# Edits to a minibinder against a bacterial SCP orthologue domain

The target is a bacterial SCP orthologue domain-containing protein from Actinomycetota.

Target sequence: MSPAHNNSDSVSKALDALDAGTQPDRTVLRDAVRALLTELSGRAPGRSVEVRIPPFGAIQCVPGPRHTRGTPPNVVETDPVTWLLVATGRLAWAEAVADGRLRASGIRTDLSEFLPLTPE

Starting binder: MIVRRRYGRYLFIFDMDFSELMVSVDGRKPESFASIVLNDDGTFNVYFDEEGVKRYNIQELVYDFARELLQ

Modelled complex:
Amino acid sequence: MSPAHNNSDSVSKALDALDAGTQPDRTVLRDAVRALLTELSGRAPGRSVEVRIPPFGAIQCVPGPRHTRGTPPNVVETDPVTWLLVATGRLAWAEAVADGRLRASGIRTDLSEFLPLTPE
Amino acid sequence: MIVRRRYGRYLFIFDMDFSELMVSVDGRKPESFASIVLNDDGTFNVYFDEEGVKRYNIQELVYDFARELLQ
Repeated sequence: MSPAHNNSDSVSKALDALDAGTQPDRTVLRDAVRALLTELSGRAPGRSVEVRIPPFGAIQCVPGPRHTRGTPPNVVETDPVTWLLVATGRLAWAEAVADGRLRASGIRTDLSEFLPLTPE
Repeated sequence: MIVRRRYGRYLFIFDMDFSELMVSVDGRKPESFASIVLNDDGTFNVYFDEEGVKRYNIQELVYDFARELLQ
């Protein structure tokens, strides 16, 4: 059986659950988060910004100076649901930051130019 | 790349591409437990699942595992 989970299928399932006012299955949410992180890494390759959605994943992205020890200078951190909504365009980046749902620390952390991440 | 290590009843399954540590306890289904981010300067940061650490007090094992990943 194809080992790759259908990435758009997991994202669609997770969004459908949220639209219905329910919590996505944890495995579906994990797969959706990771699929969208993979898309971001492909869209904006680099090591200058750390994007972390604990506990499901963390990646580096965006060209530029890489992190130094201990405290990354450019960090984006959010919860899995907020990441799903922002990455798919259902929640505006600026709104997520203003609401305190997404933490963007540093001078190169506005990733809105790469969003939404749906490939077609 | 997947790195696996057993510590008694705990099987650690680490996905290098996503910095995701899953833990299987007593042979049960692995669950996401932490993100372990390896820094370019040879240090690391660990970000634990809040619910996981309430159930299992294995943070020191996670730090031991992270140190081994750097070797």

All structures and changes in binding described here come from calculation, not experiment.

## The target's E50 and the loop around G70

Step 1 is N39Y, and predicted affinity increases greatly. The binder's N39, on strand 4, makes no consistent contact. Tyrosine reaches far enough to hydrogen bond with target E50 while resting against that residue and R69, G70 and P72. The pose shifts too, adding hydrogen bonds from the binder's S32 backbone to target R26 and from binder S35 to the target's P55 backbone. A broad ring with a polar tip appears to suit this partly charged surface. This design becomes the parent sequence.

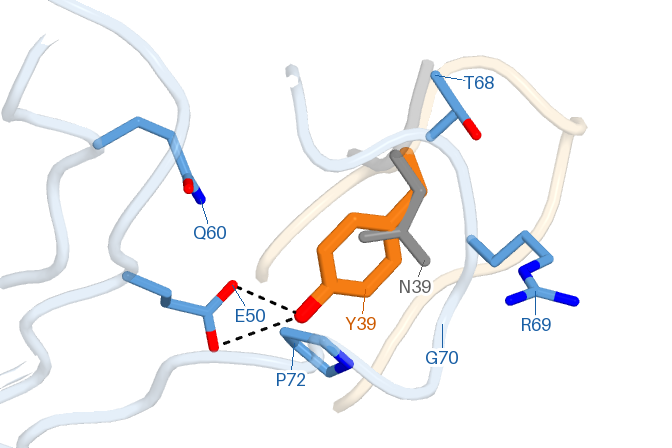
N39Y near target E50, R69, G70 and P72, with the old side chain gray, the new one orange and target residues blue. The close-ups each come from a single predicted structure, whose polar contacts are dashed; the discussion ignores those that don't recur across predictions.

## The target's helical arginines and the P55 loop

Step 2, E20W/D41E, is strongly disfavored by the calculation. Binder E20, on strand 3, forms salt bridges with target R30 and R34, which tryptophan gives up to lie along P54 through G57. In a binder loop, E41 gains a salt bridge to target R69 but loses the backbone hydrogen bond D41 makes with T68. Either trade could be costly, and neither edit is kept.

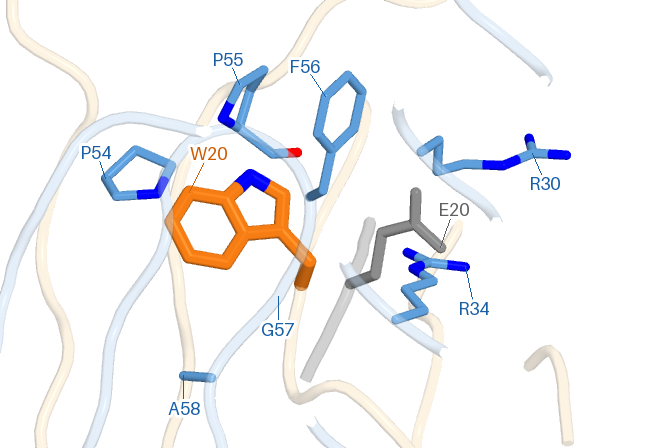
E20W beside target R30, R34 and P54 through G57.

In step 3, S32W/T43Y leaves predicted affinity about the same. Binder W32 lies against target P54 and P55 but lacks the backbone hydrogen bond to R26 that S32 has. On strand 5, Y43 covers target R69 and G70, where threonine only grazes G70. Meanwhile binder E20 exchanges its salt bridges for contacts with target P55 and G57. Gains and losses may cancel, and the parent sequence stays.

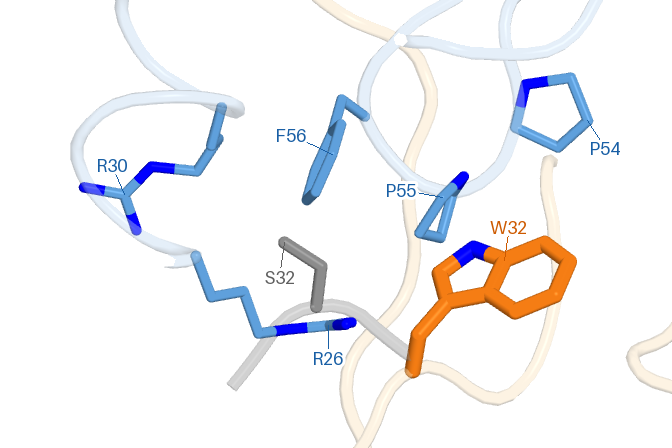
S32W with target R26, P54, P55 and F56.

Step 4 tries E20F alone, which is expected to be a much weaker binder. The ring sits against target R30, R34, P55 and F56 but cannot form salt bridges. Binder S32 also loses its hold on target R26 and P55, and binder K29 its hydrogen bond to target T27. Since step 3 sheds the same salt bridges without a net penalty, these surrounding losses may matter as much as the charge. The edit is dropped.

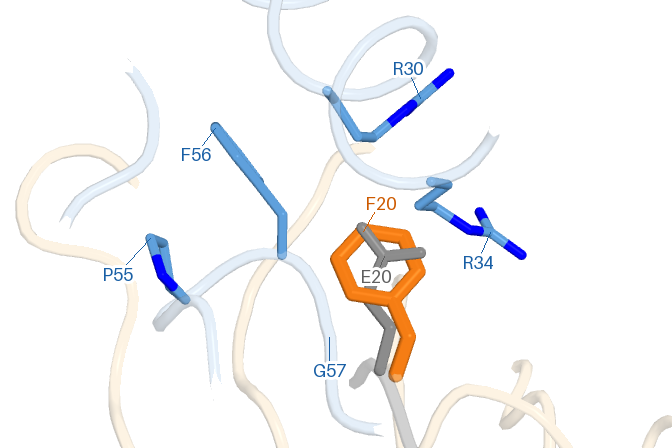
E20F among target R30, R34, P55 and F56.

## Binder strands 4 and 5 and the nearby loops

With A34L/N45Q, step 5 ranks lower. Leucine at binder position 34 only brushes target P55, as alanine does. N45 hydrogen bonds to the target's G70 backbone, whereas the longer glutamine merely skims T71. The binder also loses the S35 hydrogen bond to target P55 and the D49 contacts with target R26 and P55. Fewer polar links with no added packing plausibly explain the decline, and the pair is discarded.

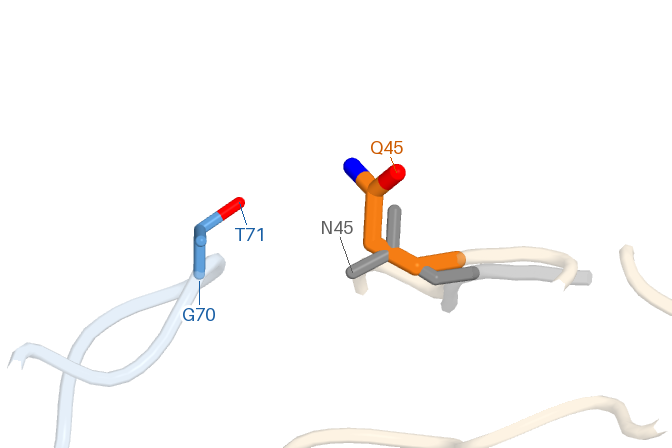
N45Q next to target G70 and T71.

Step 6, D17S/V37A, is predicted to diminish binding sharply. Binder D17 lightly touches target A58 and I59, and serine makes no lasting contact. Binder V37 grazes target E50, A58 and Q60, and alanine reaches only E50. Such faint contacts do not explain so large a drop, although valine generally supports a strand better than alanine. The parent sequence is unchanged.

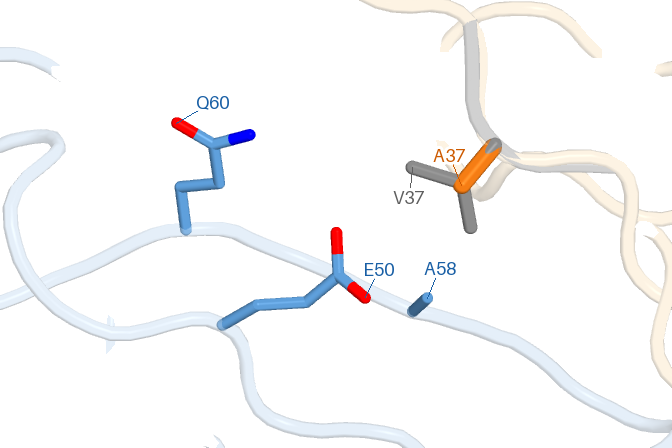
V37A facing target E50, A58 and Q60.

Step 7 makes A34W, and predicted affinity decreases steeply. Despite its size, tryptophan has no more than alanine's glancing contact with target P55. Binder F33 now meets target R26, while binder S32 stops resting on P55. The bulk may disturb how strand 4 sits, and A34 is retained.

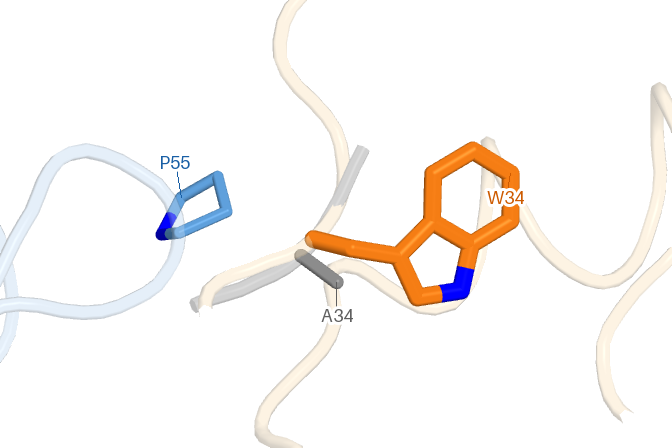
A34W near target P55.

K29L/F33Y, in step 8, ranks far lower. Leucine cannot supply the hydrogen bond that binder K29 makes from its loop to target T27, and it finds no replacement. Binder position 33 just skims target P55 with either ring. The lost bond is the only visible change and may not account for the whole drop. Both edits are set aside.

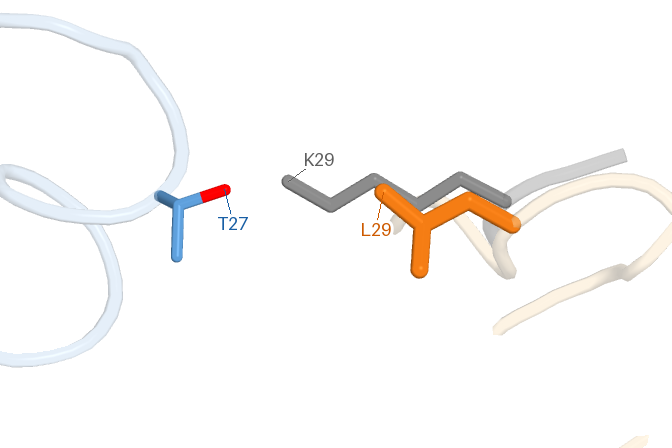
K29L near target T27.

Step 9 is Y39A/D40L, which the calculation heavily disfavors. In the parent sequence, binder Y39 bonds to target E50 and covers the loop around G70, while binder D40 pairs with target R66 and leans on T68. The variant has no reliably modelled pose, so its contacts cannot be described. Removing both the ring and the charge presumably leaves this end poorly anchored, and neither edit goes forward.

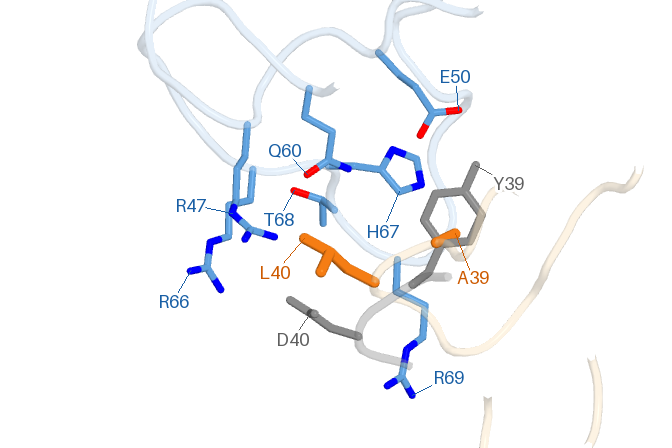
Y39A/D40L with target E50, R66, T68 and R69.

In step 10, Y47H is expected to be a weaker binder. Tyrosine on binder strand 5 lies against target R52 and P54 and hydrogen bonds to R52. Histidine preserves the packing but not the bond, probably because it is too short to reach where the hydroxyl does. Binder S35 also loses its bond to target P55, though binder V37 gains contact with target E50. Y47 stays.

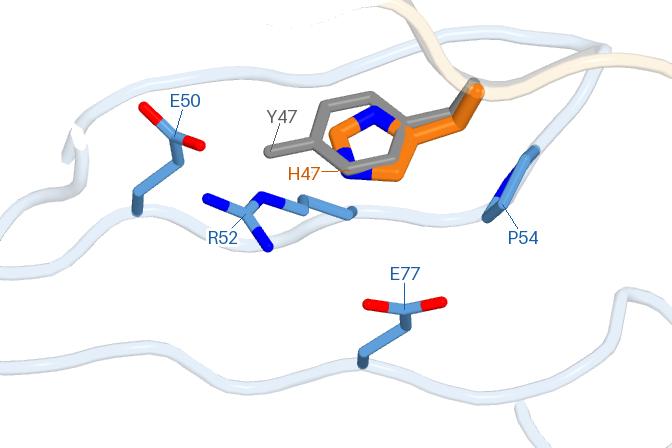
Y47H against target R52 and P54.

## The target's R34 and the strand at A58

Step 11, F18M/S32T, is predicted to boost binding. Binder residue 18, in a loop, keeps its backbone hydrogen bond with target A58 and its contact with R34, and as methionine it also reaches L37 and I59. A flexible, nonpolar chain is a reasonable match for that hydrophobic patch. Binder T32 repeats serine's contacts with target R26, P55 and F56, and its branched side chain may steady the strand. The two effects cannot be separated, and both edits enter the parent sequence.

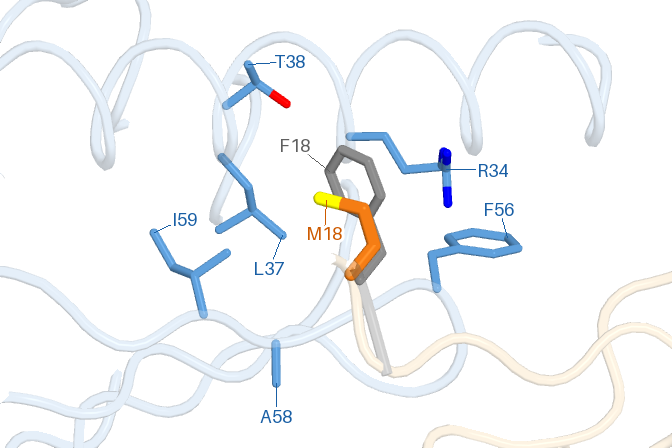
F18M beside target R34, L37, A58 and I59.

For step 12, M18E/S19N, predicted affinity decreases by a wide margin. Binder E18 gains a salt bridge with target R34 and a hydrogen bond to T38, and binder N19 bonds to the target's A58 backbone, which serine only grazes. However, methionine's packing against L37 and I59 disappears, as does the bond from binder K29 to target T27. The new polar contacts may not repay the cost of stripping water from a charge near a hydrophobic patch. The pair is dropped.

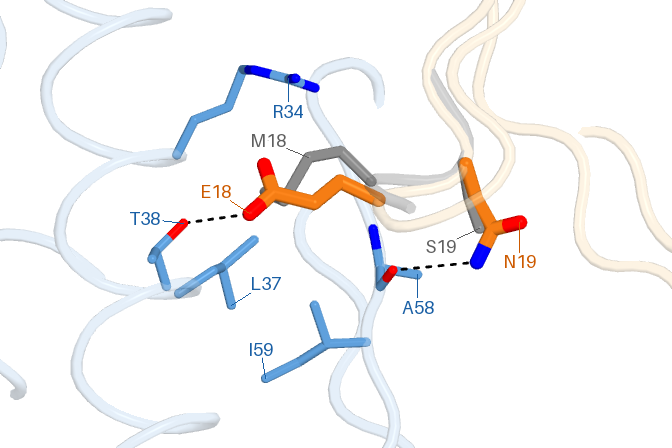
M18E/S19N with target R34, L37, T38, A58 and I59.

Step 13 applies M18F/T32H and ranks much lower. Here binder F18 makes the same contacts as methionine, so reaching target L37 and I59 is not unique to M18. Binder H32 bonds to the target's P55 backbone but gives up R26 and F56. Binder E20 and M22 also stop packing against target R30, and binder K29 releases target T27, despite some gains elsewhere. The pattern suggests a looser fit along the helix, though neither edit is isolated. M18 and T32 remain.

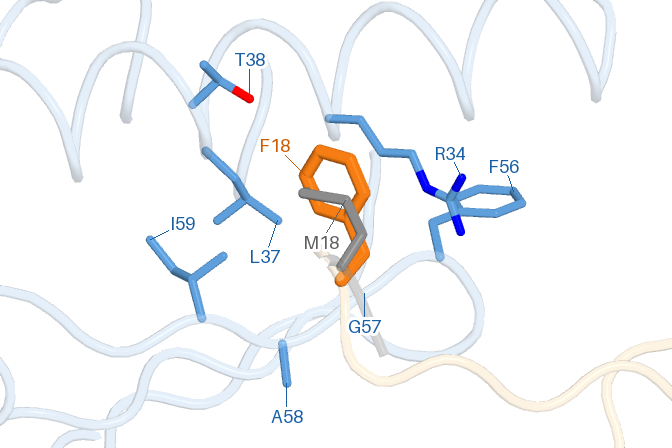
M18F near target R34, L37, A58 and I59.

## The target's E50, T68 and R26

Step 14, Y39Q, is strongly disfavored by the calculation. Glutamine can hydrogen bond in principle, but here it only brushes target E50 and R52, losing tyrosine's bond to E50 and its packing on G70. The binder's K29 and T32 also lose their bonds to target T27 and R26, while binder D40 picks up target R47. Polarity alone seems insufficient at position 39, and the tyrosine is kept.

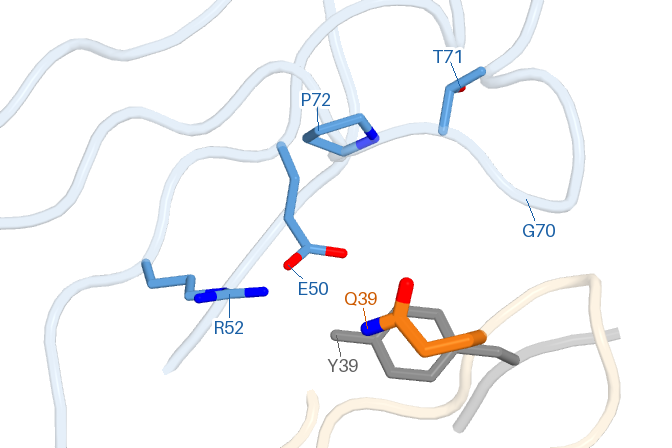
Y39Q with target E50, R52 and G70.

Y39L/D41Q, in step 15, is expected to be a far weaker binder. Binder L39 has no group to bond with target E50 and only skims T71 and P72. Binder Q41 sits more closely against target R69 and G70 than aspartate does, but the bond from binder K29 to target T27 is lost. Together with step 14, this suggests that position 39 benefits from both the ring and the hydroxyl. Neither edit is adopted.

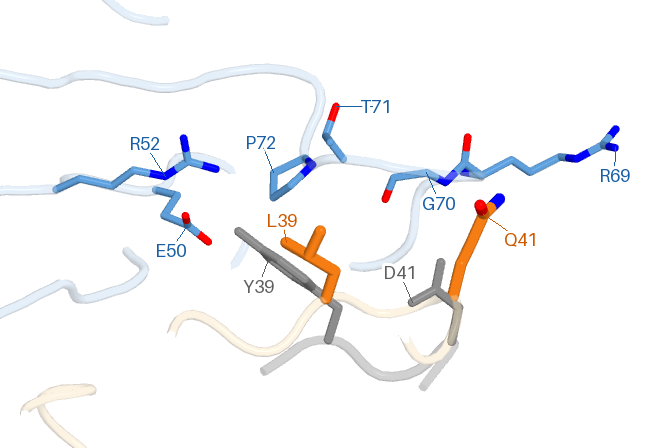
Y39L/D41Q near target E50 and R69 through P72.

Step 16 is D40Y/D49H, and predicted affinity decreases drastically. In the parent sequence, binder D40 now only grazes target T68, while binder D49 forms a salt bridge with target R26 and rests on P55. The variant cannot be placed on the target with confidence. Removing two acids opposite an arginine-rich surface is a plausible cause, but their shares are unknown. Both aspartates stay.

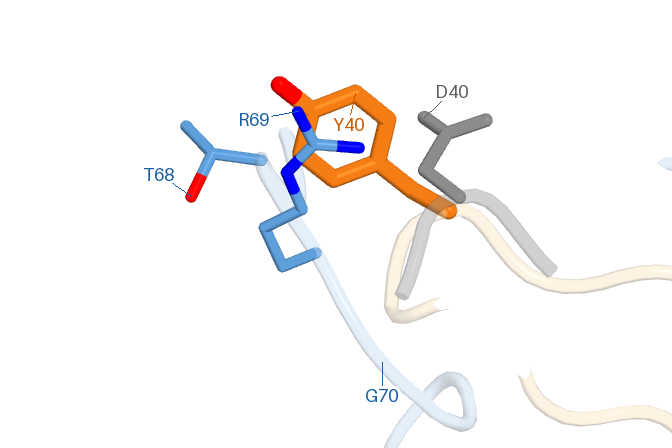
D40Y near target T68, R69 and G70, with the variant laid onto the parent sequence's pose.

## The target surface from R34 to R52 through A58

Step 17, E20F/S35M, is favored by the calculation. Binder S35 only lightly touches target P55, G57 and A58, whereas methionine spreads across all of them plus R52 and P54. Binder F20 gives up glutamate's salt bridges and lies against target R34, which gains a hydrogen bond from binder T32. Binder D15, M18 and K29 lose contacts with target R34, I59 and T27, respectively.

E20F alone ranks far lower in step 4, so the broad packing of M35 is a tempting explanation. However, S35M is never tested alone, and positions 18 and 32 have changed since then. Both edits are carried forward.

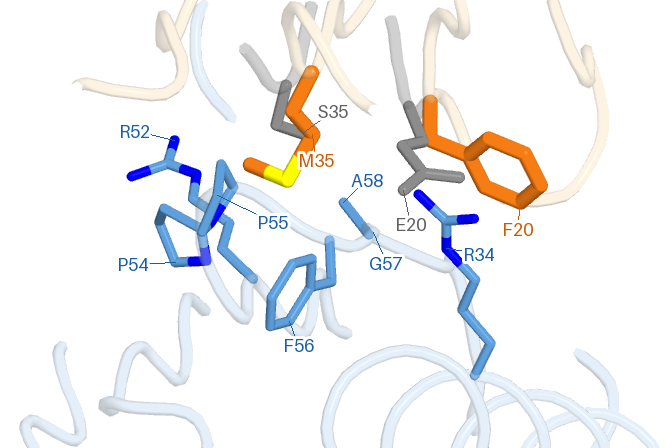
S35M/E20F with target R34, R52, P54, P55, G57 and A58.

## What the target wants from a binder

The best design overall carries F18M/E20F/S32T/S35M/N39Y. It ranks far higher than the start, and its interface is confidently predicted.

Final binder: MIVRRRYGRYLFIFDMDMSFLMVSVDGRKPETFAMIVLYDDGTFNVYFDEEGVKRYNIQELVYDFARELLQ

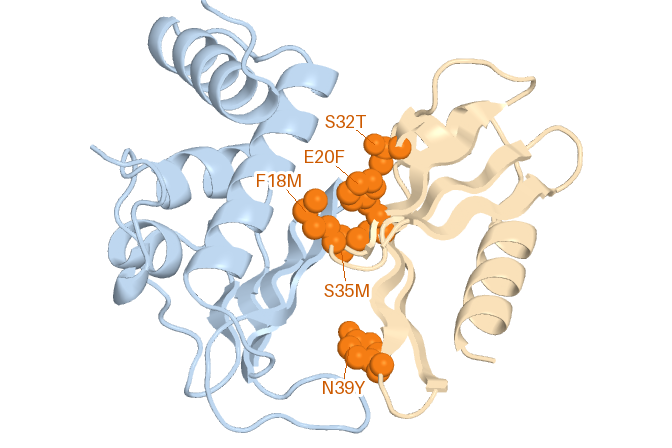
The final complex, with the target pale blue, the binder pale orange and side chains that differ from the start as orange spheres.

The predictions most clearly favor tyrosines that both pack and hydrogen bond: binder Y39 at target E50, G70 and P72, and binder Y47 at target R52 and P54. Every replacement tried at either position ranks lower.

Evidence from paired edits favors a long, flexible, nonpolar side chain at binder position 35, covering the target's proline loop and A58. It also favors a nonpolar residue at 18, whose backbone pairs with target A58, and a small hydroxyl-bearing residue at 32, beside target P55. Position 20 depends on context: phenylalanine against target R34 is favored only in the design that also has M18, T32 and M35.

The binder's loop aspartates are worth keeping in these models. D49 pairs with target R26, D40 rests on target T68, and D41 bonds to T68 through its backbone.

The predictions argue against bulk at binder position 34, which gains no direct contact, and against designs that shrink V37 or put an acid at 18. A new salt bridge is no guarantee of better predicted binding, especially when it comes at the cost of nonpolar packing or a backbone hydrogen bond.